Reading an antibody's interface with a DUF2007 protein

The starting design is an antibody Fv modelled against a bacterial DUF2007 domain-containing protein.

Target sequence: MNWRILAEDEQKVSEELVAVAVAYDDITAKLVQTYLIDHRVLTFTPEAPQVPLYPSIPQPIFIWVPLRKREEAVALLQELALNWAQEEAEEHA

Starting design: VH: EVQLQQSGPVLVKPGASVKISCKASGYLLNFFIMHWVRQSNGKSLEWIGRIYLHKGETSYKHNFKDKASLTVDKSSSTAYMELHSLTSEDSAVYYCARITLAYWGQGTTLTVSS VL: QAVVTQESALTTSPGETVTLTCRSSTGAVTDDFFDNWVQEKPDHLFTGLIAGTDDRFPGVPARFSGSLIGDKAALTITGAQTEDEAIYFCALWIDELDVFGGGTKLTVL

Computed backbone of the complex, before any changes:
């Protein structure tokens, strides 16, 4: 998995939003964001994309949700992580 | 990239049951919800229900709870909708949709005629 | 029972900006309604445009944008093109169900 749930001390709050996860590539970030939206939790990302100075270096993409949805989002992401690990194990079976 | 291939058109008599398939392709698509929607001739869209493909959990609009049964075969990435006790009012084009409502199947025309 | 209401028809011209609206009988549309916009072209060709107010799906032209305007969800086409002639549906998340509007027939003359 090229993403993880942020620990409680990493879950920064800003303006009624909270960061709950981080991904290290755009495809993975989109999958995680889309999973939350599909389960009716809106997601937010940093402001407009910028061309990276070093495009070969992975950049963290923080996934923000409404603060009132923090607990629900973390539970959904925990389920996603378990399902992701199960799908990878079945590919090797 | 994401493709949904539905089973072909069906003509049946009132009282019958039918099973419509929707085969999904693409990486990790089992994590997402499959929605089912119908469109009657010249009418608006009706949301029927959804199934969470990984766990098989379902939710239905109230008027479809006894009409539709949603299932999934995870090994083939194929979702199914079974429609029961059909009447002419159930004649419509039935669609599967994924990734919220971004990607739609081609539709399955159901005709219920005596 | 929630009712989602859209304009039945709108007419625009190539290059013009047009805004379609989506209203809920239950009250003002907010981000929690997860407004989705879907385009139907001839021969039952359905394509999603927008999820969750303003998140455009991959491959959707930039002239399509979503927003909340007053109490309604809105789809704006900035610089309409002749191929944008279609029926546009909104869907709102209400009481744990997806509820479709009646669709807006957009004519581009």

Every structure here is computed, and every verdict on binding is a prediction drawn from a modelled interface, not a measurement. Binder residues carry HC for heavy chain or LC for light chain, numbered sequentially along each; unprefixed residues are the target's.

The heavy chain lies against helices. HC L28 and HC F31 meet W84, HC F32 rests on L31, T34, Y35 and D38, and the backbones of HC I33 and HC T100 hydrogen-bond to D38. The light chain covers the loop from R40 to L42, with LC D98 forming a salt bridge to R40.

Q: Does Y to L at HC position 27, with D to S at LC position 98, weaken the interaction?

A: Yes, it is predicted to. HC Y27 only grazes E91 in the parent sequence, whereas LC D98 pairs with R40, and serine cannot supply that charge. This may be the cost, but the mutant cannot be placed reliably, so its contacts are unknown.

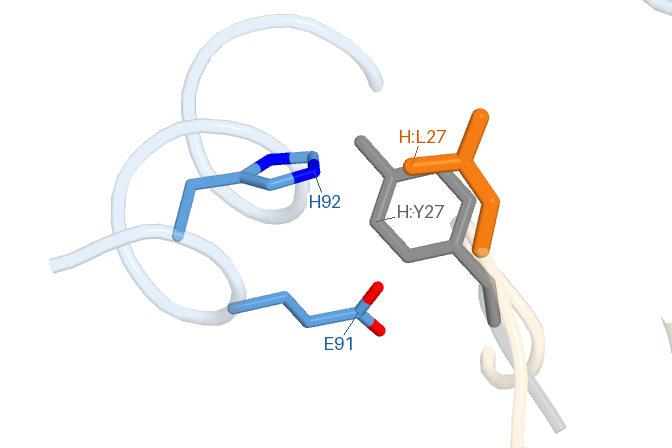
Y to L at HC position 27, with the old side chain gray, the new one orange, and target E91 and H92 blue. In every panel, a dashed line is a polar contact in that particular model; the text follows the consensus of the predictions, so the two can differ.

Q: Would Y to I at HC position 52, with T to I at HC position 100, bind better or worse than the parent sequence?

A: Better, by prediction, and both substitutions are kept. HC position 52 trades hydrogen bonds to Y35 and N83 for packing against H39. HC I100 retains threonine's contact with I37 and backbone bond to D38, and adds packing on T34 and D38. More nonpolar contact plausibly helps, at either site.

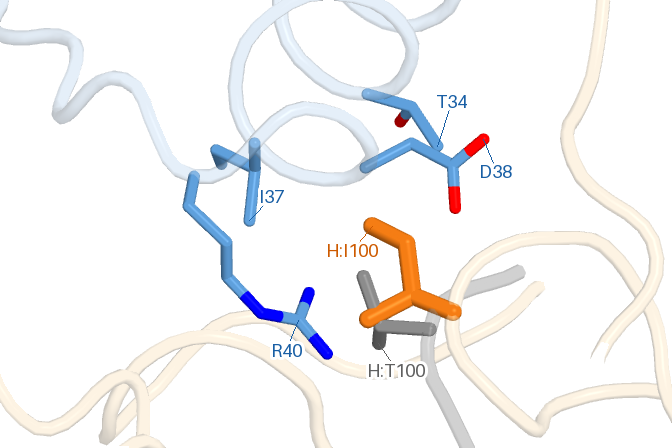
T to I at HC position 100, with target T34, I37, D38 and R40.

Q: Is F to L at HC position 32, with D to Y at LC position 98, affinity-enhancing, affinity-reducing or neutral?

A: Strongly affinity-reducing, as computed. The mutant gives up both the ring lying across L31, T34, Y35 and D38 and the charge facing R40. No dependable pose emerges, and either loss could be responsible.

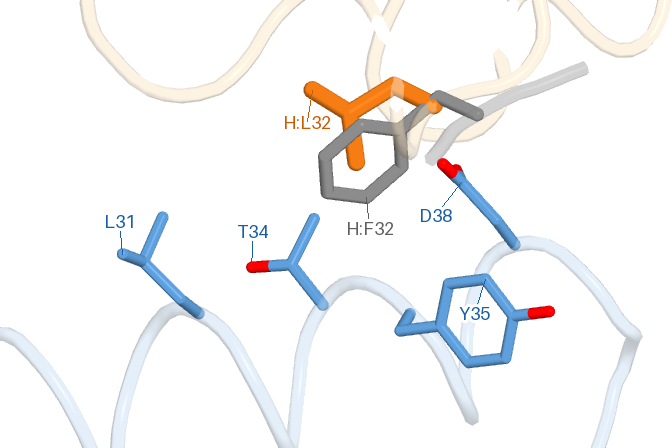
F to L at HC position 32, with target L31, T34, Y35 and D38.

Q: Take F to L at HC positions 31 and 32, I to Q at HC position 100, and D to K at LC position 32. Does the interaction weaken?

A: Yes, in the model. HC L31 keeps most of phenylalanine's contacts, but HC L32 reaches only T34, and HC Q100 stops packing against T34 and D38. LC K32 puts a like charge where a salt bridge to R68 was. New contacts with E88 and E91 apparently cannot compensate.

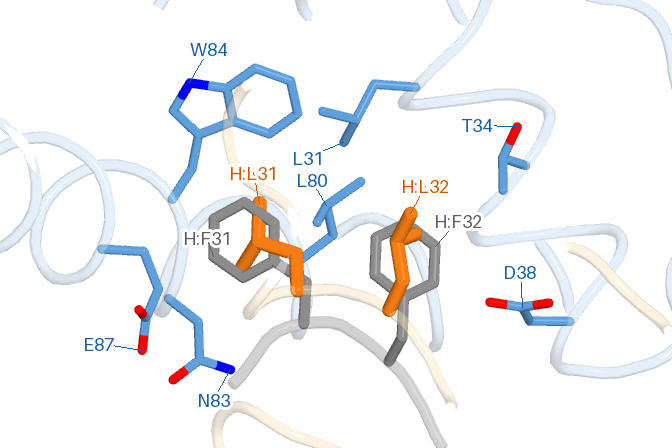
F to L at HC positions 31 and 32, with target residues including T34, L80 and W84.

Q: Now take F to L at HC position 31, I to V at HC position 99, D to E at LC position 35 and D to K at LC position 55. Better or worse?

A: Predicted binding is better, and this becomes the parent sequence. LC position 55 exchanges a salt bridge with K30 for packing on L42 and a hydrogen bond to the T43 backbone, which suits lysine's long stem and polar tip. HC V99 settles against T34, which isoleucine only brushed. HC L31 loses Y35 but holds L80, N83, W84 and E87, while LC position 35 stays out of contact. Nearby, HC Y27 gains a hydrogen bond to E88. The credit cannot be divided.

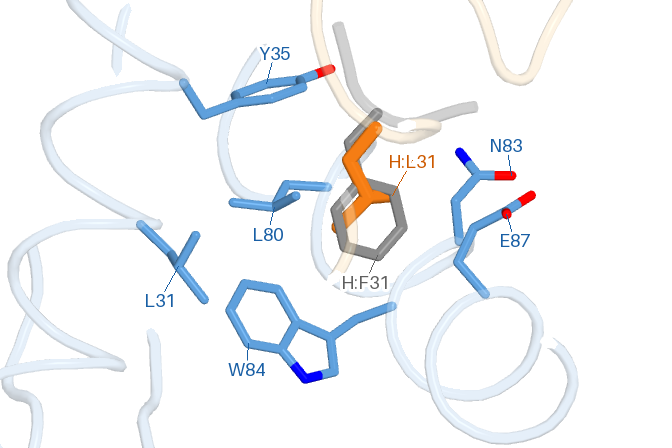
F to L at HC position 31, with target residues including Y35, L80, N83 and W84.

Q: How would you classify L to F at HC position 28 with D to G at LC position 32?

A: Affinity-reducing, by prediction. HC F28 adds target L31 and E91 to leucine's contacts with W84, E87 and E88. But glycine drops the R68 salt bridge, HC Y27 loses its bond to E88, and HC K74 its bridge to E87. Those polar losses may outweigh the packing.

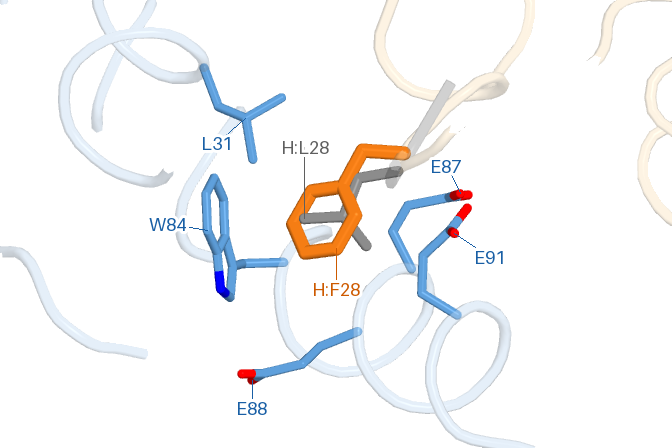
L to F at HC position 28, with target L31, W84, E87, E88 and E91.

Q: Does L to V at HC position 28, with F to I at HC position 32, weaken the interaction?

A: Yes, and the predicted loss is large. HC V28 no longer holds W84, E87 or E88, and HC I32 merely skims D38 where the ring covered a patch. Both remain hydrophobic, so reach and shape seem to matter.

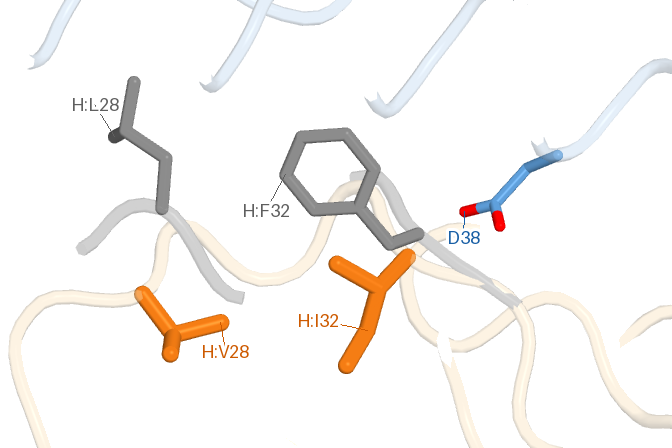
L to V at HC position 28 and F to I at HC position 32, with target D38 and the old binder overlaid on the new pose.

Q: Would Y to G, N to R and L to F at HC positions 27, 30 and 31, with D to V at LC position 31, bind better or worse?

A: Worse, the model says. HC R30 turns a glancing contact into salt bridges with E87 and E90, LC V31 finds L42, and HC F31 touches the same residues as leucine. Glycine, however, erases HC Y27's contacts with target L31 and E88 and may loosen the loop, a plausible but unisolated cause.

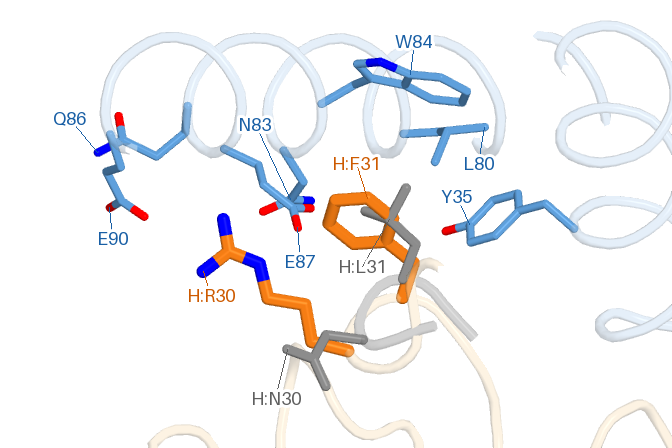
L to F at HC position 31 and N to R at HC position 30, with target residues including W84, E87 and E90.

Q: Is L to W at both HC positions 28 and 31 enhancing, reducing or neutral?

A: It reduces computed affinity. HC W28 loses leucine's hold on W84, E87 and E88, while HC W31 gains Y35 and loses N83. The HC Y27 bond to E88 also goes. Two indoles may be too bulky here.

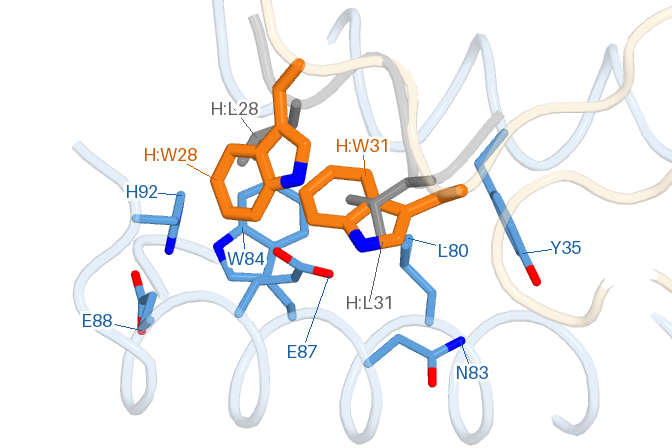
L to W at HC positions 28 and 31, with target residues including Y35, W84 and E88.

Q: Does L to S at HC position 28, with I to Q at HC position 100, weaken the interaction?

A: Yes, weaker binding is expected. HC position 100 swaps packing on I37 for hydrogen bonds to D38 and contact with R40. HC S28 keeps only a trace of leucine's contacts, at E87, while HC L31 leaves W84 and HC Y27 loses its E88 bond. The looser fit along that helix probably dominates.

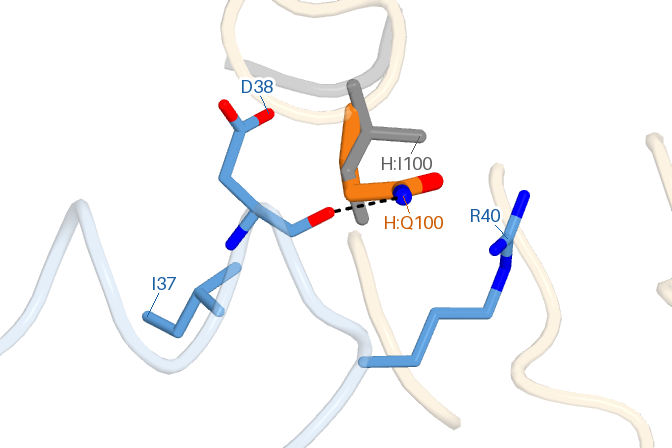
I to Q at HC position 100, with target I37, D38 and R40.

Q: Would H to L at HC position 54 bind better or worse?

A: Neither; the prediction is about the same, and histidine stays. Leucine still packs against N83 and E87, though the hydrogen bond to N83 and the HC K74 bridge to E87 disappear. Those links appear dispensable here.

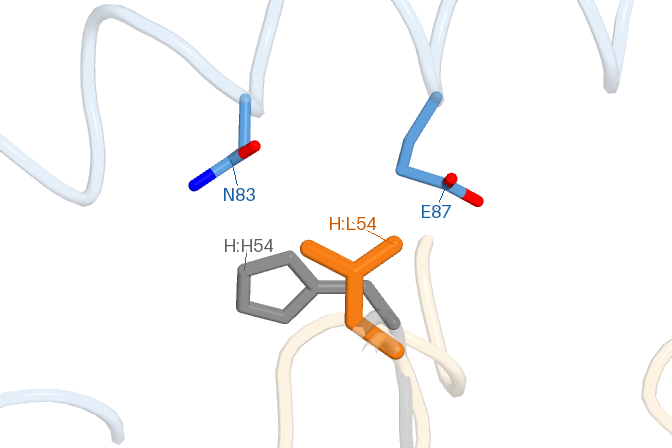
H to L at HC position 54, with target N83 and E87.

Q: How would you classify M to V at HC position 34?

A: Affinity-enhancing in the model, so it joins the parent sequence. Neither side chain steadily touches the target, and HC I100 loses its packing on I37, so contacts do not explain the gain. An effect on the loop's internal support is conceivable.

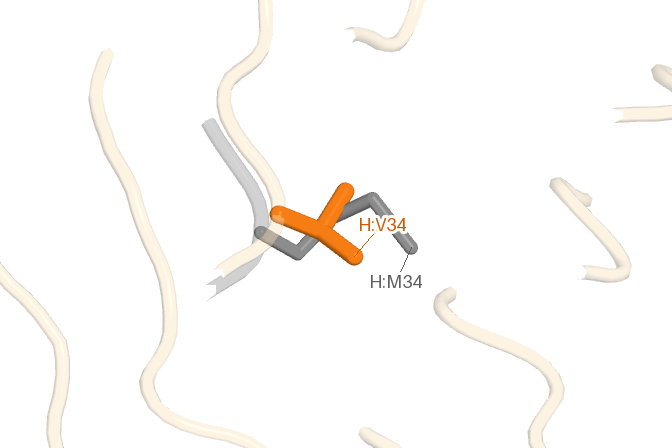
M to V at HC position 34, with no target residue near enough to draw.

Q: Does E to D at HC position 57 weaken the interaction?

A: No, predicted binding is essentially unaffected, and the substitution is not kept. The side chain shortens and retains its charge, without lasting target contact in either form.

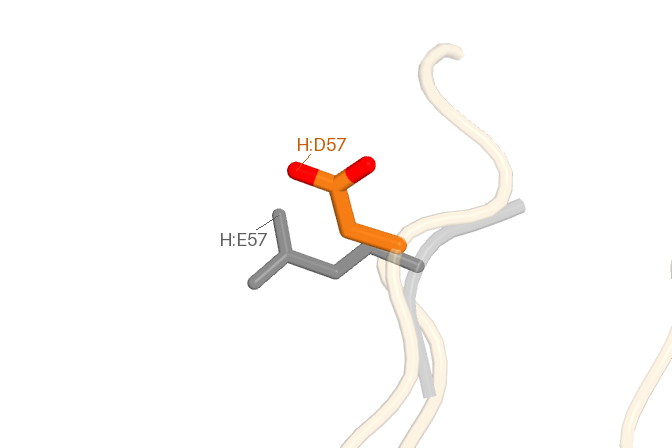
E to D at HC position 57, with no target residue in drawing range.

Q: Would T to A at LC position 30 bind better or worse?

A: About the same, as computed, so threonine remains. Neither residue engages the target. The LC D32 salt bridge to R68 vanishes without evident cost, suggesting that it is not essential.

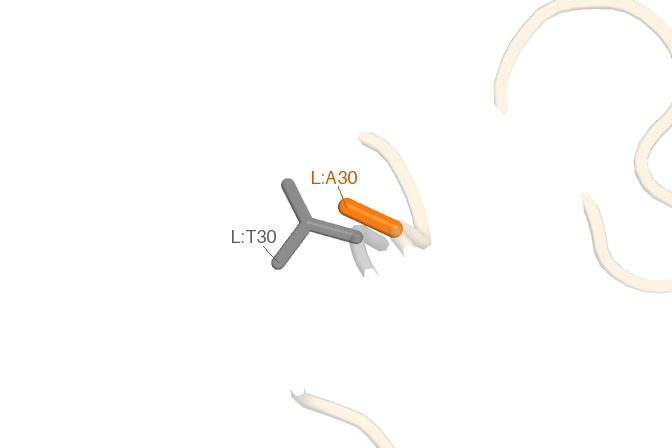
T to A at LC position 30, with no target residue close enough to show.

Q: Is T to A at LC position 30, combined with F to A at LC position 57, enhancing, reducing or neutral?

A: Predicted affinity is reduced. Since the first substitution is neutral alone, suspicion falls on the second, or on the pairing. Neither site holds the target, so the effect is presumably indirect: HC I100 shifts from R40 to T34 and I37, HC H35 gains a bond to D38, HC Y27 leaves target L31, and the R68 bridge goes again.

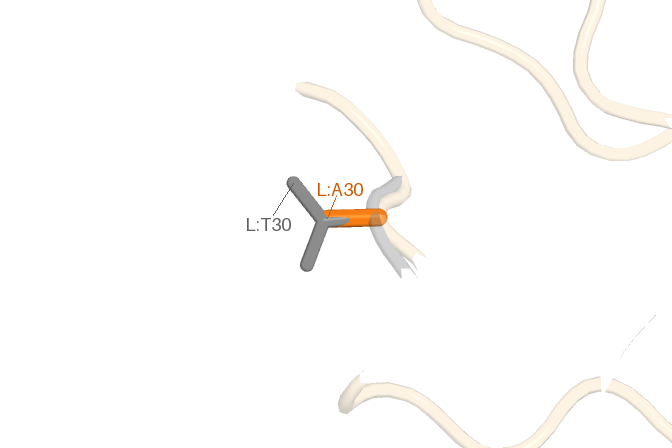
T to A at LC position 30, with the old binder overlaid on the new pose and no target residue near enough to draw.

Q: Does L to S at HC position 28, with W to F at LC position 93, weaken the interaction?

A: Yes, according to the model. LC F93 lies against R40 as tryptophan did, but HC S28 abandons W84, E87 and E88 and just brushes E91. HC Y27 loses its E88 bond, and HC F32 loses Y35. Serine is the likelier cause, though it is not tested alone.

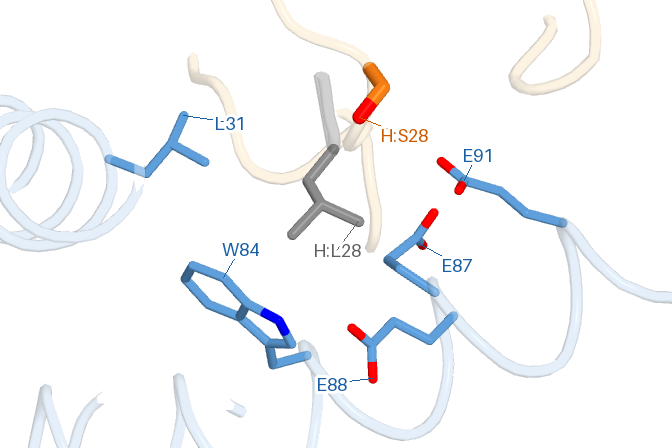
L to S at HC position 28, with target L31, W84, E87, E88 and E91.

The best design is the parent sequence established by M to V at HC position 34. It also carries F to L, Y to I, I to V and T to I at HC positions 31, 52, 99 and 100, and D to E and D to K at LC positions 35 and 55. Its interface is confidently modelled, and it is predicted to bind far better than the start.

Final design: VH: EVQLQQSGPVLVKPGASVKISCKASGYLLNLFIVHWVRQSNGKSLEWIGRIILHKGETSYKHNFKDKASLTVDKSSSTAYMELHSLTSEDSAVYYCARVILAYWGQGTTLTVSS VL: QAVVTQESALTTSPGETVTLTCRSSTGAVTDDFFENWVQEKPDHLFTGLIAGTDKRFPGVPARFSGSLIGDKAALTITGAQTEDEAIYFCALWIDELDVFGGGTKLTVL

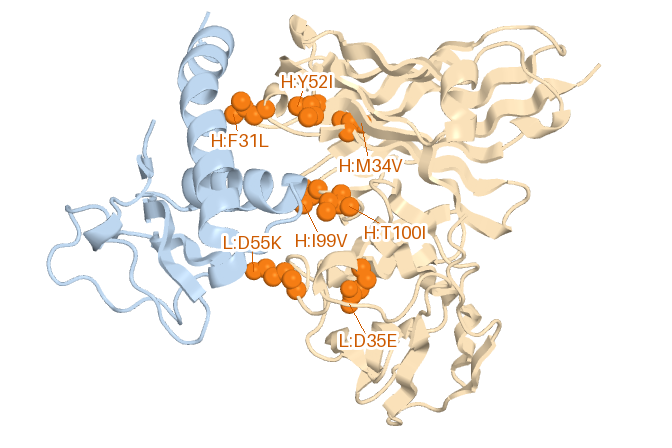
The final complex, target pale blue and binder pale orange, with side chains that differ from the start as orange spheres.

So what does this target want? Along its helices, the predictions favor phenylalanine at HC position 32 against T34 and Y35, leucines at HC positions 28 and 31 around W84, and tyrosine at HC position 27 bonding to E88. They favor aliphatic residues at HC positions 52, 99 and 100, in a design where the HC I33 backbone bonds to D38 and HC K55 pairs with E79. At the target's loop, they favor aromatic LC F34 and LC W93 with acidic LC D98 around R40, and lysine at LC position 55 reaching L42 and T43.

The predictions disfavor mutants that shrink or enlarge HC L28, remove the ring at HC position 27 or 32, or neutralize LC D98, though these lessons all come from combined substitutions. Positions without target contact also count: valine is favored at HC position 34, and LC F57 seems best left intact.